# Antibody side chains at a helical face of a DUF982 protein

The target, a DUF982 domain-containing protein from the Rhizobium/Agrobacterium group, poses a problem of mixed chemistry. On its largely helical site, lysines, histidines and acids lie among leucines, valines and an isoleucine. A binder has to cover the nonpolar patches without stranding the charges between them.

Target sequence: MSVVVTTSASWRAPVLIRIGFGSSEAVRSPSEALDYLVERWPREVGDHHKIALHKCLVATTGAIPVEVAREAFISAAIEAYVLA

Starting antibody Fv: VH: QVQLVQSGAEVKKPGASVKVSCKASGYTNTFYYTHWVRQAPGQGLEWMGETFLITGKATYNEKFKGKATMTRDTSTSTAYMELSSLRSEDTAVYYCTIDDLLSDFRFYWGQGTLVTVSS VL: DIVMTQTPLSLSVTPGQPASISCRSSQSFREYLDFFLLEWYLQKPGQSPKLLIYKVSERESGVPDRFSGSGSGTDFTLKISRVEAEDVGVYYCFQLVHDPATFGQGTKLEIK

In silico complex, binder last:
């Protein structure tokens, strides 16, 4: 990842997701969310996936509040059927 | 400043294939999509698909699945689109454009590549 | 797929007069997280498309303030308050809210 991350501030509450057959996993920040969105997301992504990538990326630069990225991530997780 | 430079015009016979390149320069981040857009002579713009630079994952407009294959090379910041089984209807200008996630999806466009398929 | 329908498809305008181009989507677009991927492009003869307006109403750098965008839901408008000769070309609306991304059919602007 070539983008310089300037903040790793955590969400007030984690987002719980489950990908595949494993136990649920807690996602605590926009930077953690990017790892899931890029590396571990289901192949059949929808419209909210791109929005979540954008909001989480911009939140890591400090340009938007981290809780805005959380809302976008939840929407992508619902769309992908991974919200626990 | 961002510049997109596409490979030169191509003349092909029906049944051949062609691979168009799109090199991005002036970028330091990898969080962008490269989109391909075609414009047949005298016609409007038509979105063909996109590739995310980091993962190489391509998403295609259904109309072009099987016709177009979109790839990229991260080390050179170059996107590619290959068109197979060319037909005269594939004659068009093909544009690449970049959708930069850090800059609110403001697009930069390549100069276009004319592909002519002579019957 | 979302169909973007532009009206009119052709405009002939006297220099100095206003122009208005409508783009209607087949589905309602709701603003989500202050984010709305509706854009307007101008393609001048022989050139690549150039971004004029992004996020419904934000002018791209270097675009004159006589261009403005507005709209919500299904209805979006590009206005040119005072048309100049350099504005000739084809205008496209474009959505990137839903896959596949789609363009309107284009509106050709000519000078009378």
């Amino acid at each position: 990842m070539s983008v310089v991350v300037t903040t790793s501030a955590s969400w007030r509450a984690p987002v719980l997701i489950r990908i595949g057959f494993g136990s649920s996993e807690a996602v605590r920040s926009p930077s953690e969310a990017l790892d899931y969105l890029v590396e571990r997301w289901p192949r059949e992504v929808g419209d909210h996936h791109k929005i979540a990538l954008h909001k989480c990326l911009v939140a890591t630069t400090g340009a938007i509040p981290v809780e805005v990225a959380r809302e976008a991530f939840i929407s992508a997780a619902i769309e992908a059927y991974v919200l626990a | 400043q961002v510049q997109l430079v596409q490979s030169g015009a191509e003349v092909k016979k029906p049944g051949a294939s062609v691979k168009v390149s799109c090199k991005a320069s002036g970028y330091t981040n990898t969080f962008y999509y490269t989109h391909w857009v075609r414009q047949a002579p005298g016609q409007g713009l038509e979105w063909m698909g996109e590739t995310f630079l980091i993962t190489g994952k391509a998403t295609y407009n259904e109309k072009f699945k099987g016709k177009a294959t979109m790839t990229r090379d991260t080390s050179t910041s170059t996107a590619y689109m290959e068109l197979s089984s060319l037909r005269s209807e594939d004659t068009a200008v093909y544009y690449c454009t970049i959708d930069d996630l850090l800059s609110d999806f403001r697009f930069y466009w390549g100069q276009g590549t004319l592909v002519t398929v002579s019957s | 797929d979302i169909v973007m329908t532009q009206t009119p498809l052709s405009l002939s305008v006297t220099p100095g007069q206003p122009a208005s181009i409508s783009c209607r989507s087949s589905q309602s677009f709701r603003e989500y997280l202050d984010f709305f991927l509706l854009e307007w492009y101008l393609q001048k003869p022989g050139q690549s498309p150039k971004l004029l307006i992004y996020k419904v109403s934000e002018r791209e750098s270097g675009v004159p303030d006589r261009f403005s965008g507005s709209g919500s839901g299904t209805d979006f408008t590009l206005k040119i308050s005072r048309v100049e000769a350099e504005d000739v070309g084809v205008y496209y609306c474009f959505q990137l809210v839903h896959d596949p991304a789609t363009f309107g059919q284009g509106t050709k602007l000519e000078i009378k």

All structures and outcomes here were computed, and none had experimental confirmation. Heavy-chain residues carry the prefix H:, light-chain residues carry L:, and target residues have no prefix. Numbering is sequential along each chain and follows no antibody scheme. Each design was made from the running best and compared with it, beginning with the starting Fv.

## The central helix and its flanks

In terms of predicted binding, H:Y33R + L:L33W was a large step backward from the running best. H:Y33 in CDR-H1 had lain against K50, while L:L33 in CDR-L1 had packed on E71 and A72 and hydrogen bonded to K55 through its backbone. The variant could not be placed reliably. Arginine beside a lysine may have been repelled, and tryptophan may have been too bulky, but the pairing left either cause unproven.

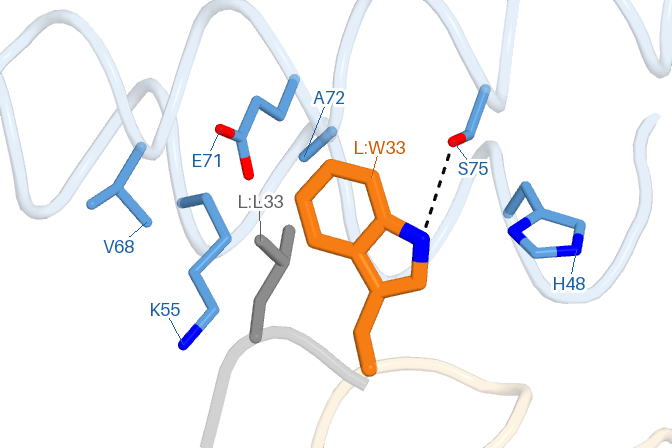
L:L33W near K55, V68, E71 and A72, with the old side chain in gray, the new one in orange and target residues in blue. Only one of the repeated predictions is pictured each time, with dashes for its possible hydrogen bonds; the text goes by what most predictions agree on, which may be fewer bonds.

Introducing H:F105L + L:L33V brought a decline in predicted binding. H:F105 in CDR-H3 had covered K50 and H54, and L:L33 had reached E71 and A72. Both replacements stayed hydrophobic but were smaller, so lost reach was a plausible cost. No dependable pose emerged to confirm it.

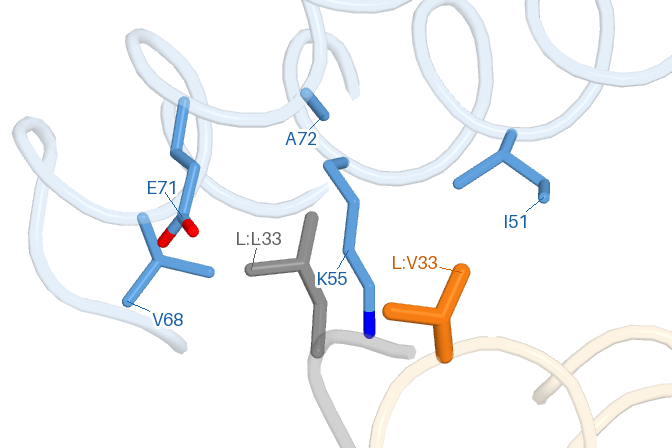
L:L33V laid onto the earlier design's pose, near I51, K55, V68, E71 and A72.

After H:N29F + L:Y32H, the binder showed a loss in predicted affinity. H:N29 in CDR-H1 had touched V3. L:Y32 in CDR-L1 had packed on H48, I51 and S75, with hydrogen bonds to S75 and the E71 backbone. The new pose was uncertain, though a smaller, more polar histidine might have covered that patch less well.

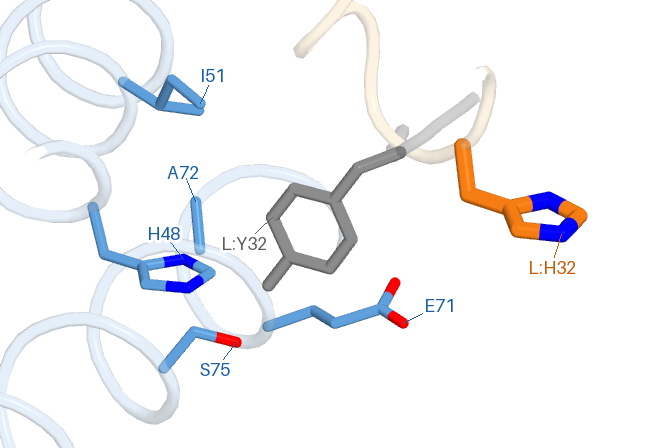
L:Y32H with H48, I51, E71, A72 and S75.

The H:F52Y + H:D99N variant showed greatly reduced binding in the prediction. H:F52 in CDR-H2 had rested on L53, and H:D99 in CDR-H3 had formed a salt bridge with K50. The mutations added a hydroxyl near a nonpolar contact and removed a complementary charge. Either could have hurt, and the complex was too poorly defined to say which.

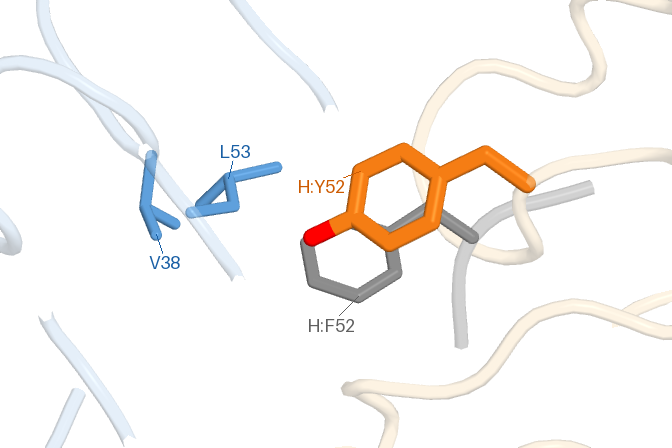
H:F52Y beside V38 and L53.

## The light-chain edge around D47 and K55

In terms of predicted binding, L:Y32F + L:D99T was an improvement, and it became the running best. L:F32 kept the packing on H48 and I51 while giving up the tyrosine's hydrogen bonds. In CDR-L3, L:D99 had held its negative charge close to D47. Threonine kept the backbone hydrogen bond to D47 and made a further bond to it.

Replacing repulsion with a hydrogen bond was the likeliest source of the gain, although neither mutation was tested alone. The gain came even as H:F31 in CDR-H1 lost contact with M1, V3 and V38.

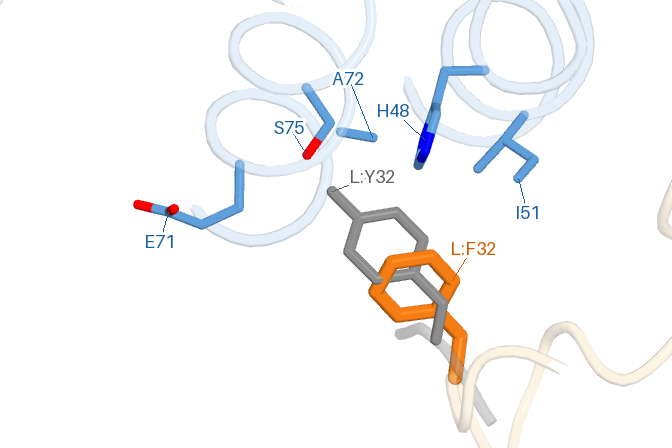
L:Y32F with H48, I51, E71, A72 and S75.

Introducing H:L101V + L:D34R produced a steep decline in computed binding. H:L101 in CDR-H3 had packed on L53 and H54, with a backbone hydrogen bond to H54. L:D34 in CDR-L1 had formed a salt bridge with K55. No trustworthy pose was found, but reversing the charge opposite a lysine and shortening a packing residue were both credible liabilities.

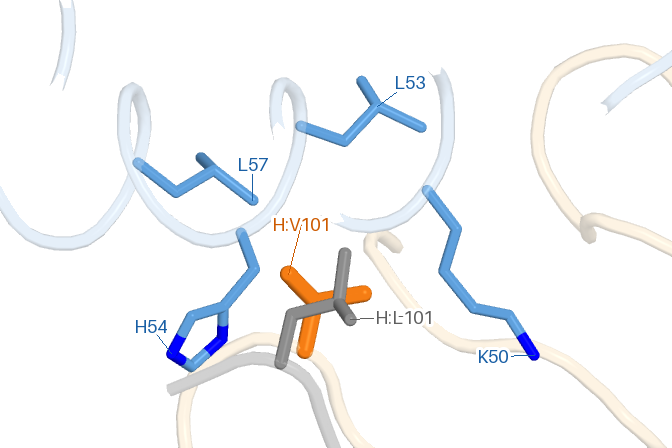
H:L101V with K50, L53, H54 and L57.

## The surface from V38 to H54

After H:F52L + L:V97T, the binder showed a gain in predicted affinity, and both mutations were carried forward. H:L52 only grazed L53, where the phenylalanine had packed, and position L:97 in CDR-L3 brushed D47 both before and after. These local contacts did not explain the gain. Elsewhere, however, H:F31 and the CDR-H2 residues H:I54 and H:T55 came onto V38, suggesting that removing the ring had let the heavy chain settle closer there.

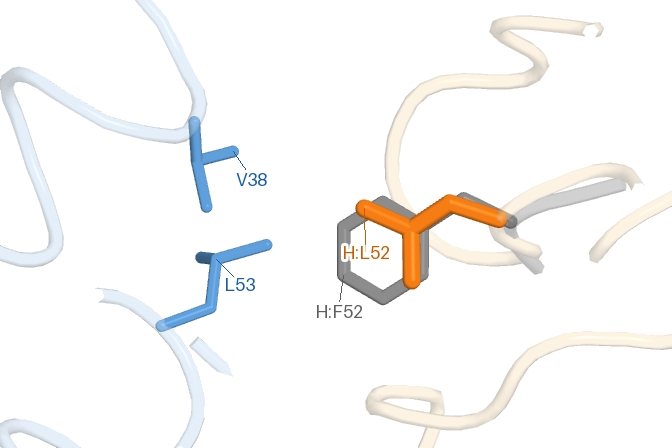
H:F52L beside V38 and L53.

The H:L52I + L:F35K variant showed sharply reduced predicted binding, and its placement was unreliable. H:L52 had made only a glancing contact with L53, whereas L:F35 in CDR-L1 had covered K50, I51 and H54. Putting a positive charge in place of that ring, next to K50, seemed the greater disturbance. An effect of isoleucine's branching on CDR-H2 could not be excluded.

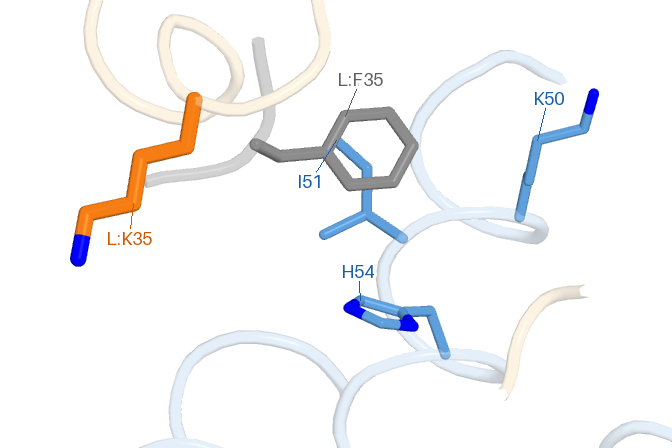
L:F35K laid onto the earlier design's pose, with K50, I51 and H54.

## Contacts of CDR-L1, CDR-L3 and CDR-H3

In terms of predicted binding, L:F32Y + L:T99I was a step backward. L:F32 had by then been packing on H48, I51, E71, A72 and S75. Tyrosine restored the hydrogen bonds to S75 and the E71 backbone but did not touch A72. L:I99 kept only the backbone bond to D47. The result fitted the idea that D47 preferred a neutral hydrogen-bond donor, and the recovered tyrosine bonds did not rescue the pair.

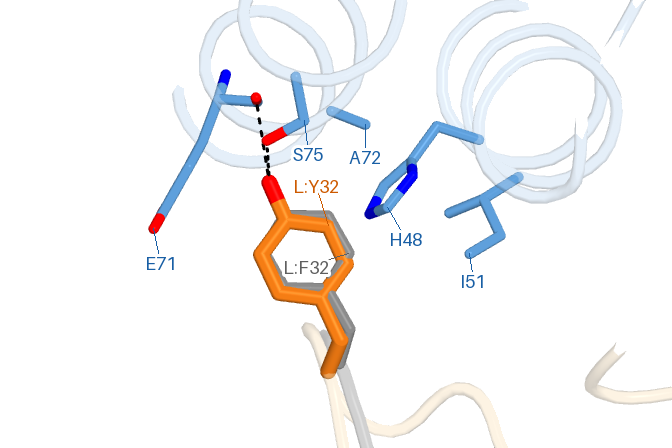
L:F32Y with H48, I51, E71, A72 and S75.

Introducing H:L102R + L:L96N gave no clear shift in predicted binding, so the running best stayed. In CDR-H3, H:R102 packed on L57 as the leucine had, presumably through its aliphatic stem. Position L:96 in CDR-L3 remained at the fringe of K50. The H:D99 salt bridge to K50 disappeared without an evident penalty, which argued against that bridge being indispensable.

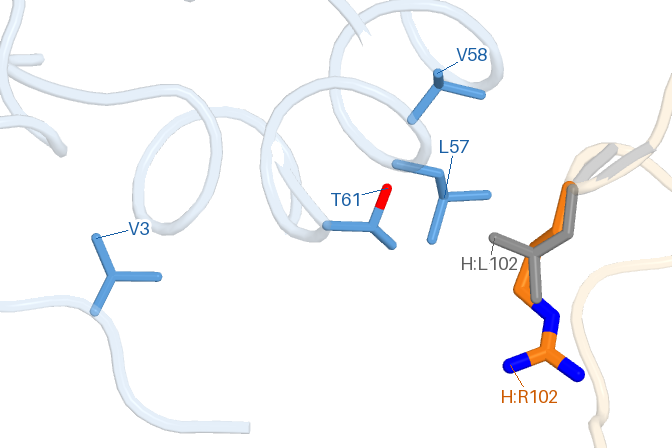
H:L102R near V3, L57, V58 and T61.

After H:F105R + L:L33A, the binder showed a loss in modelled affinity. H:F105 had packed on K50 and H54, and L:L33 had packed on V68, E71 and A72 while bonding to K55. Neither replacement kept a stable contact. H:D99 and L:F35 also let go of K50, and L:F32 left S75, so the loosening appeared to spread beyond the mutated positions.

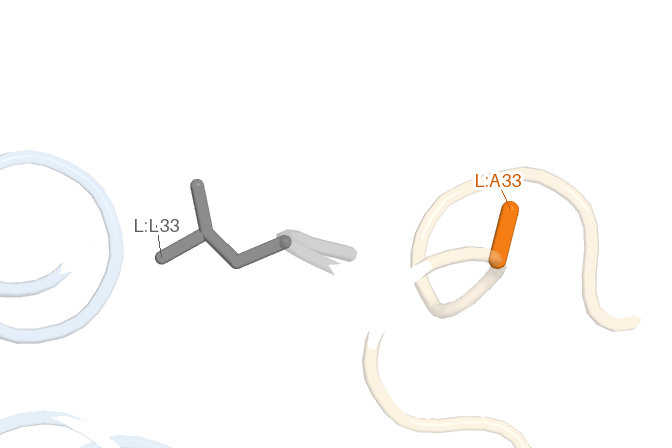
L:L33A with the old binder laid onto the new pose, and no target residue close enough to be drawn.

## The heavy chain at V38, L57 and the W41–V45 loop

The H:F31L + H:E50W variant showed reduced predicted binding. H:F31 had spanned M1, V3, L34, V38 and L57, of which leucine retained only L57. In CDR-H2, H:E50 had formed a salt bridge with K50, and tryptophan merely packed against that lysine. Reduced nonpolar coverage and the missing charge partner could each have contributed.

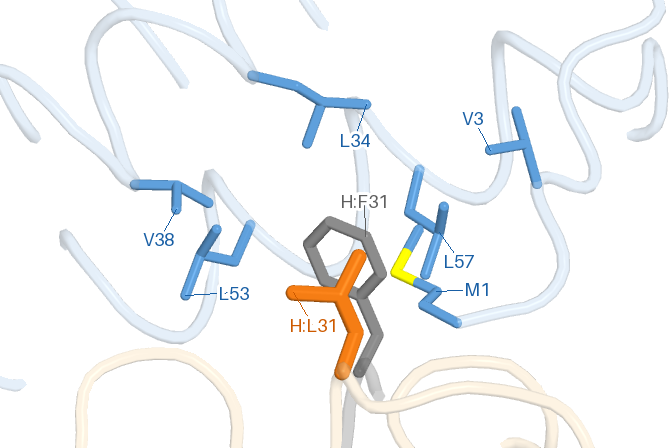
H:F31L with M1, V3, L34, V38, L53 and L57.

In terms of computed binding, H:F31Y + L:L33A fell behind the running best. H:Y31 held V38 and L57 but lost M1, V3 and L34, and L:A33 again made no lasting contact. L:F35 gained K55 while losing K50, and L:F32 lost S75. The light-chain losses resembled those of the earlier alanine variant, which cast suspicion on L:L33A without isolating it.

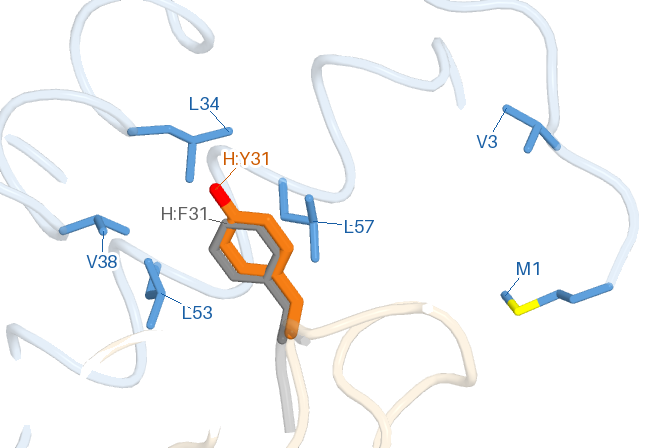
H:F31Y with M1, V3, L34, V38, L53 and L57.

Introducing H:T55N + H:K57F improved predicted binding, and this CDR-H2 pair joined the running best. H:N55 preserved the threonine's packing on V38 and added a hydrogen bond to its backbone. H:K57 had touched V45 and bonded to the R43 backbone. Phenylalanine gave up that bond but spread across W41, R43, V45 and H49. The loop apparently suited a broad, uncharged ring, though the new asparagine bond may have shared in the gain.

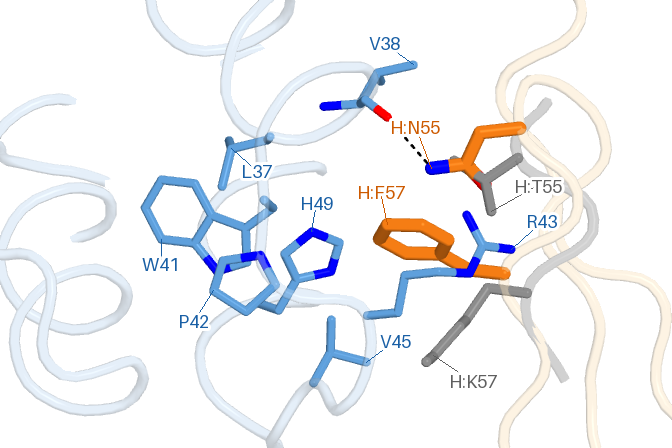
H:K57F and H:T55N with V38, W41, R43, V45 and H49.

## CDR-L1 and CDR-H1 on either side of the helix

After L:E31L + L:L33P, the binder showed parity in predicted affinity, and the pair was not kept. L:E31 in CDR-L1 had made no consistent contact, whereas leucine packed on D47, H48 and I51. Proline lost the packing of L:L33 and, having no backbone NH, changed the chemistry where the K55 bond had been lost too. L:F32 shifted from H48 and S75 toward K55 and V68, and L:F35 left K50. The loop seemed to have traded one set of contacts for another of similar value.

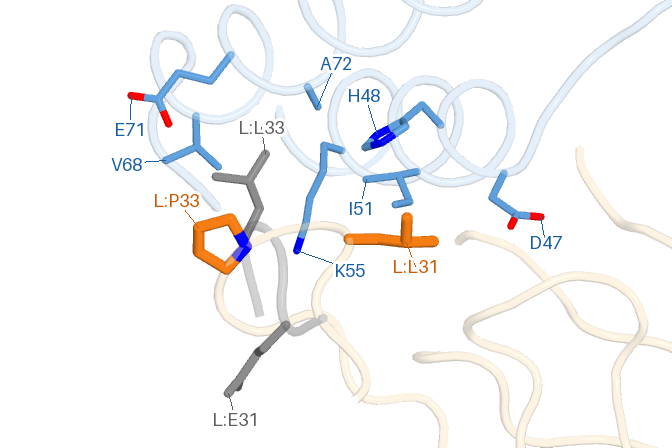
L:L33P and L:E31L with D47, H48, I51, K55, V68, E71 and A72.

The H:F31Y + H:D100R variant showed essentially unchanged predicted binding and was not adopted. In this background H:F31 touched only V38 and L57, and tyrosine kept both. Position H:100 in CDR-H3 had no persistent target contact with either charge. The H:D99 bridge to K50 was again lost at no apparent cost.

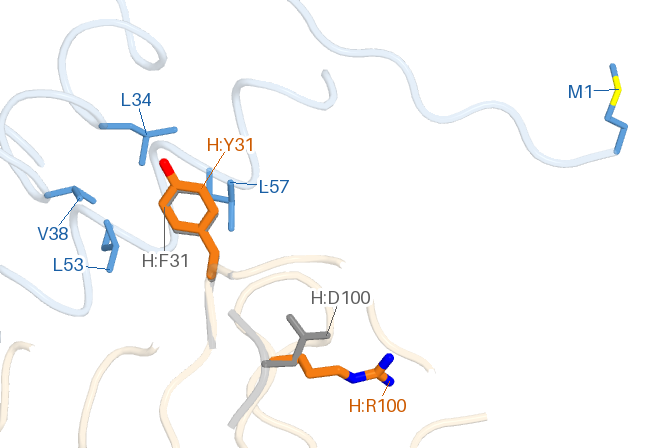
H:F31Y and H:D100R, with M1, L34, V38, L53 and L57 drawn.

## The whole interface

The best design overall carried H:F52L + H:T55N + H:K57F + L:Y32F + L:V97T + L:D99T. It was predicted to bind far better than the start, with moderate confidence in the modelled interface.

Best design: VH: QVQLVQSGAEVKKPGASVKVSCKASGYTNTFYYTHWVRQAPGQGLEWMGETLLINGFATYNEKFKGKATMTRDTSTSTAYMELSSLRSEDTAVYYCTIDDLLSDFRFYWGQGTLVTVSS VL: DIVMTQTPLSLSVTPGQPASISCRSSQSFREFLDFFLLEWYLQKPGQSPKLLIYKVSERESGVPDRFSGSGSGTDFTLKISRVEAEDVGVYYCFQLTHTPATFGQGTKLEIK

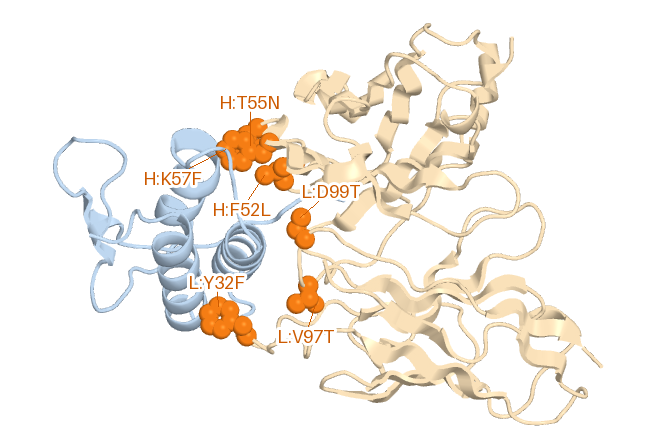
The whole final complex, with the target in pale blue, the binder in pale orange and side chains that differ from the start as orange spheres.

Because mutations came in pairs, the preferences of single positions remained inferences. Along the central helix, the predictions favored nonpolar cover from H:L101, H:F105 and L:F35, with H:Y33 against K50. They also favored keeping H:E50 opposite K50 and L:D34 on the K55 side, while the H:D99 bridge appeared more expendable. At D47 they favored a neutral hydrogen-bond donor, L:T99, over an acid or a hydrophobe.

On one flank, the favored residues were L:F32 over H48 and I51, and L:L33 against V68, E71 and A72. Replacing that leucine broke even only when L:E31L supplied other packing. On the other flank, the predictions favored an aromatic at H:31 over V38 and L57, leucine at H:52, asparagine at H:55 for the V38 backbone, and phenylalanine at H:57 against the W41–V45 loop.

The changes to avoid, as far as the predictions went, were new positive charges facing K50 or K55, an acid beside D47, and smaller side chains at the main packing positions with nothing to replace the lost contact.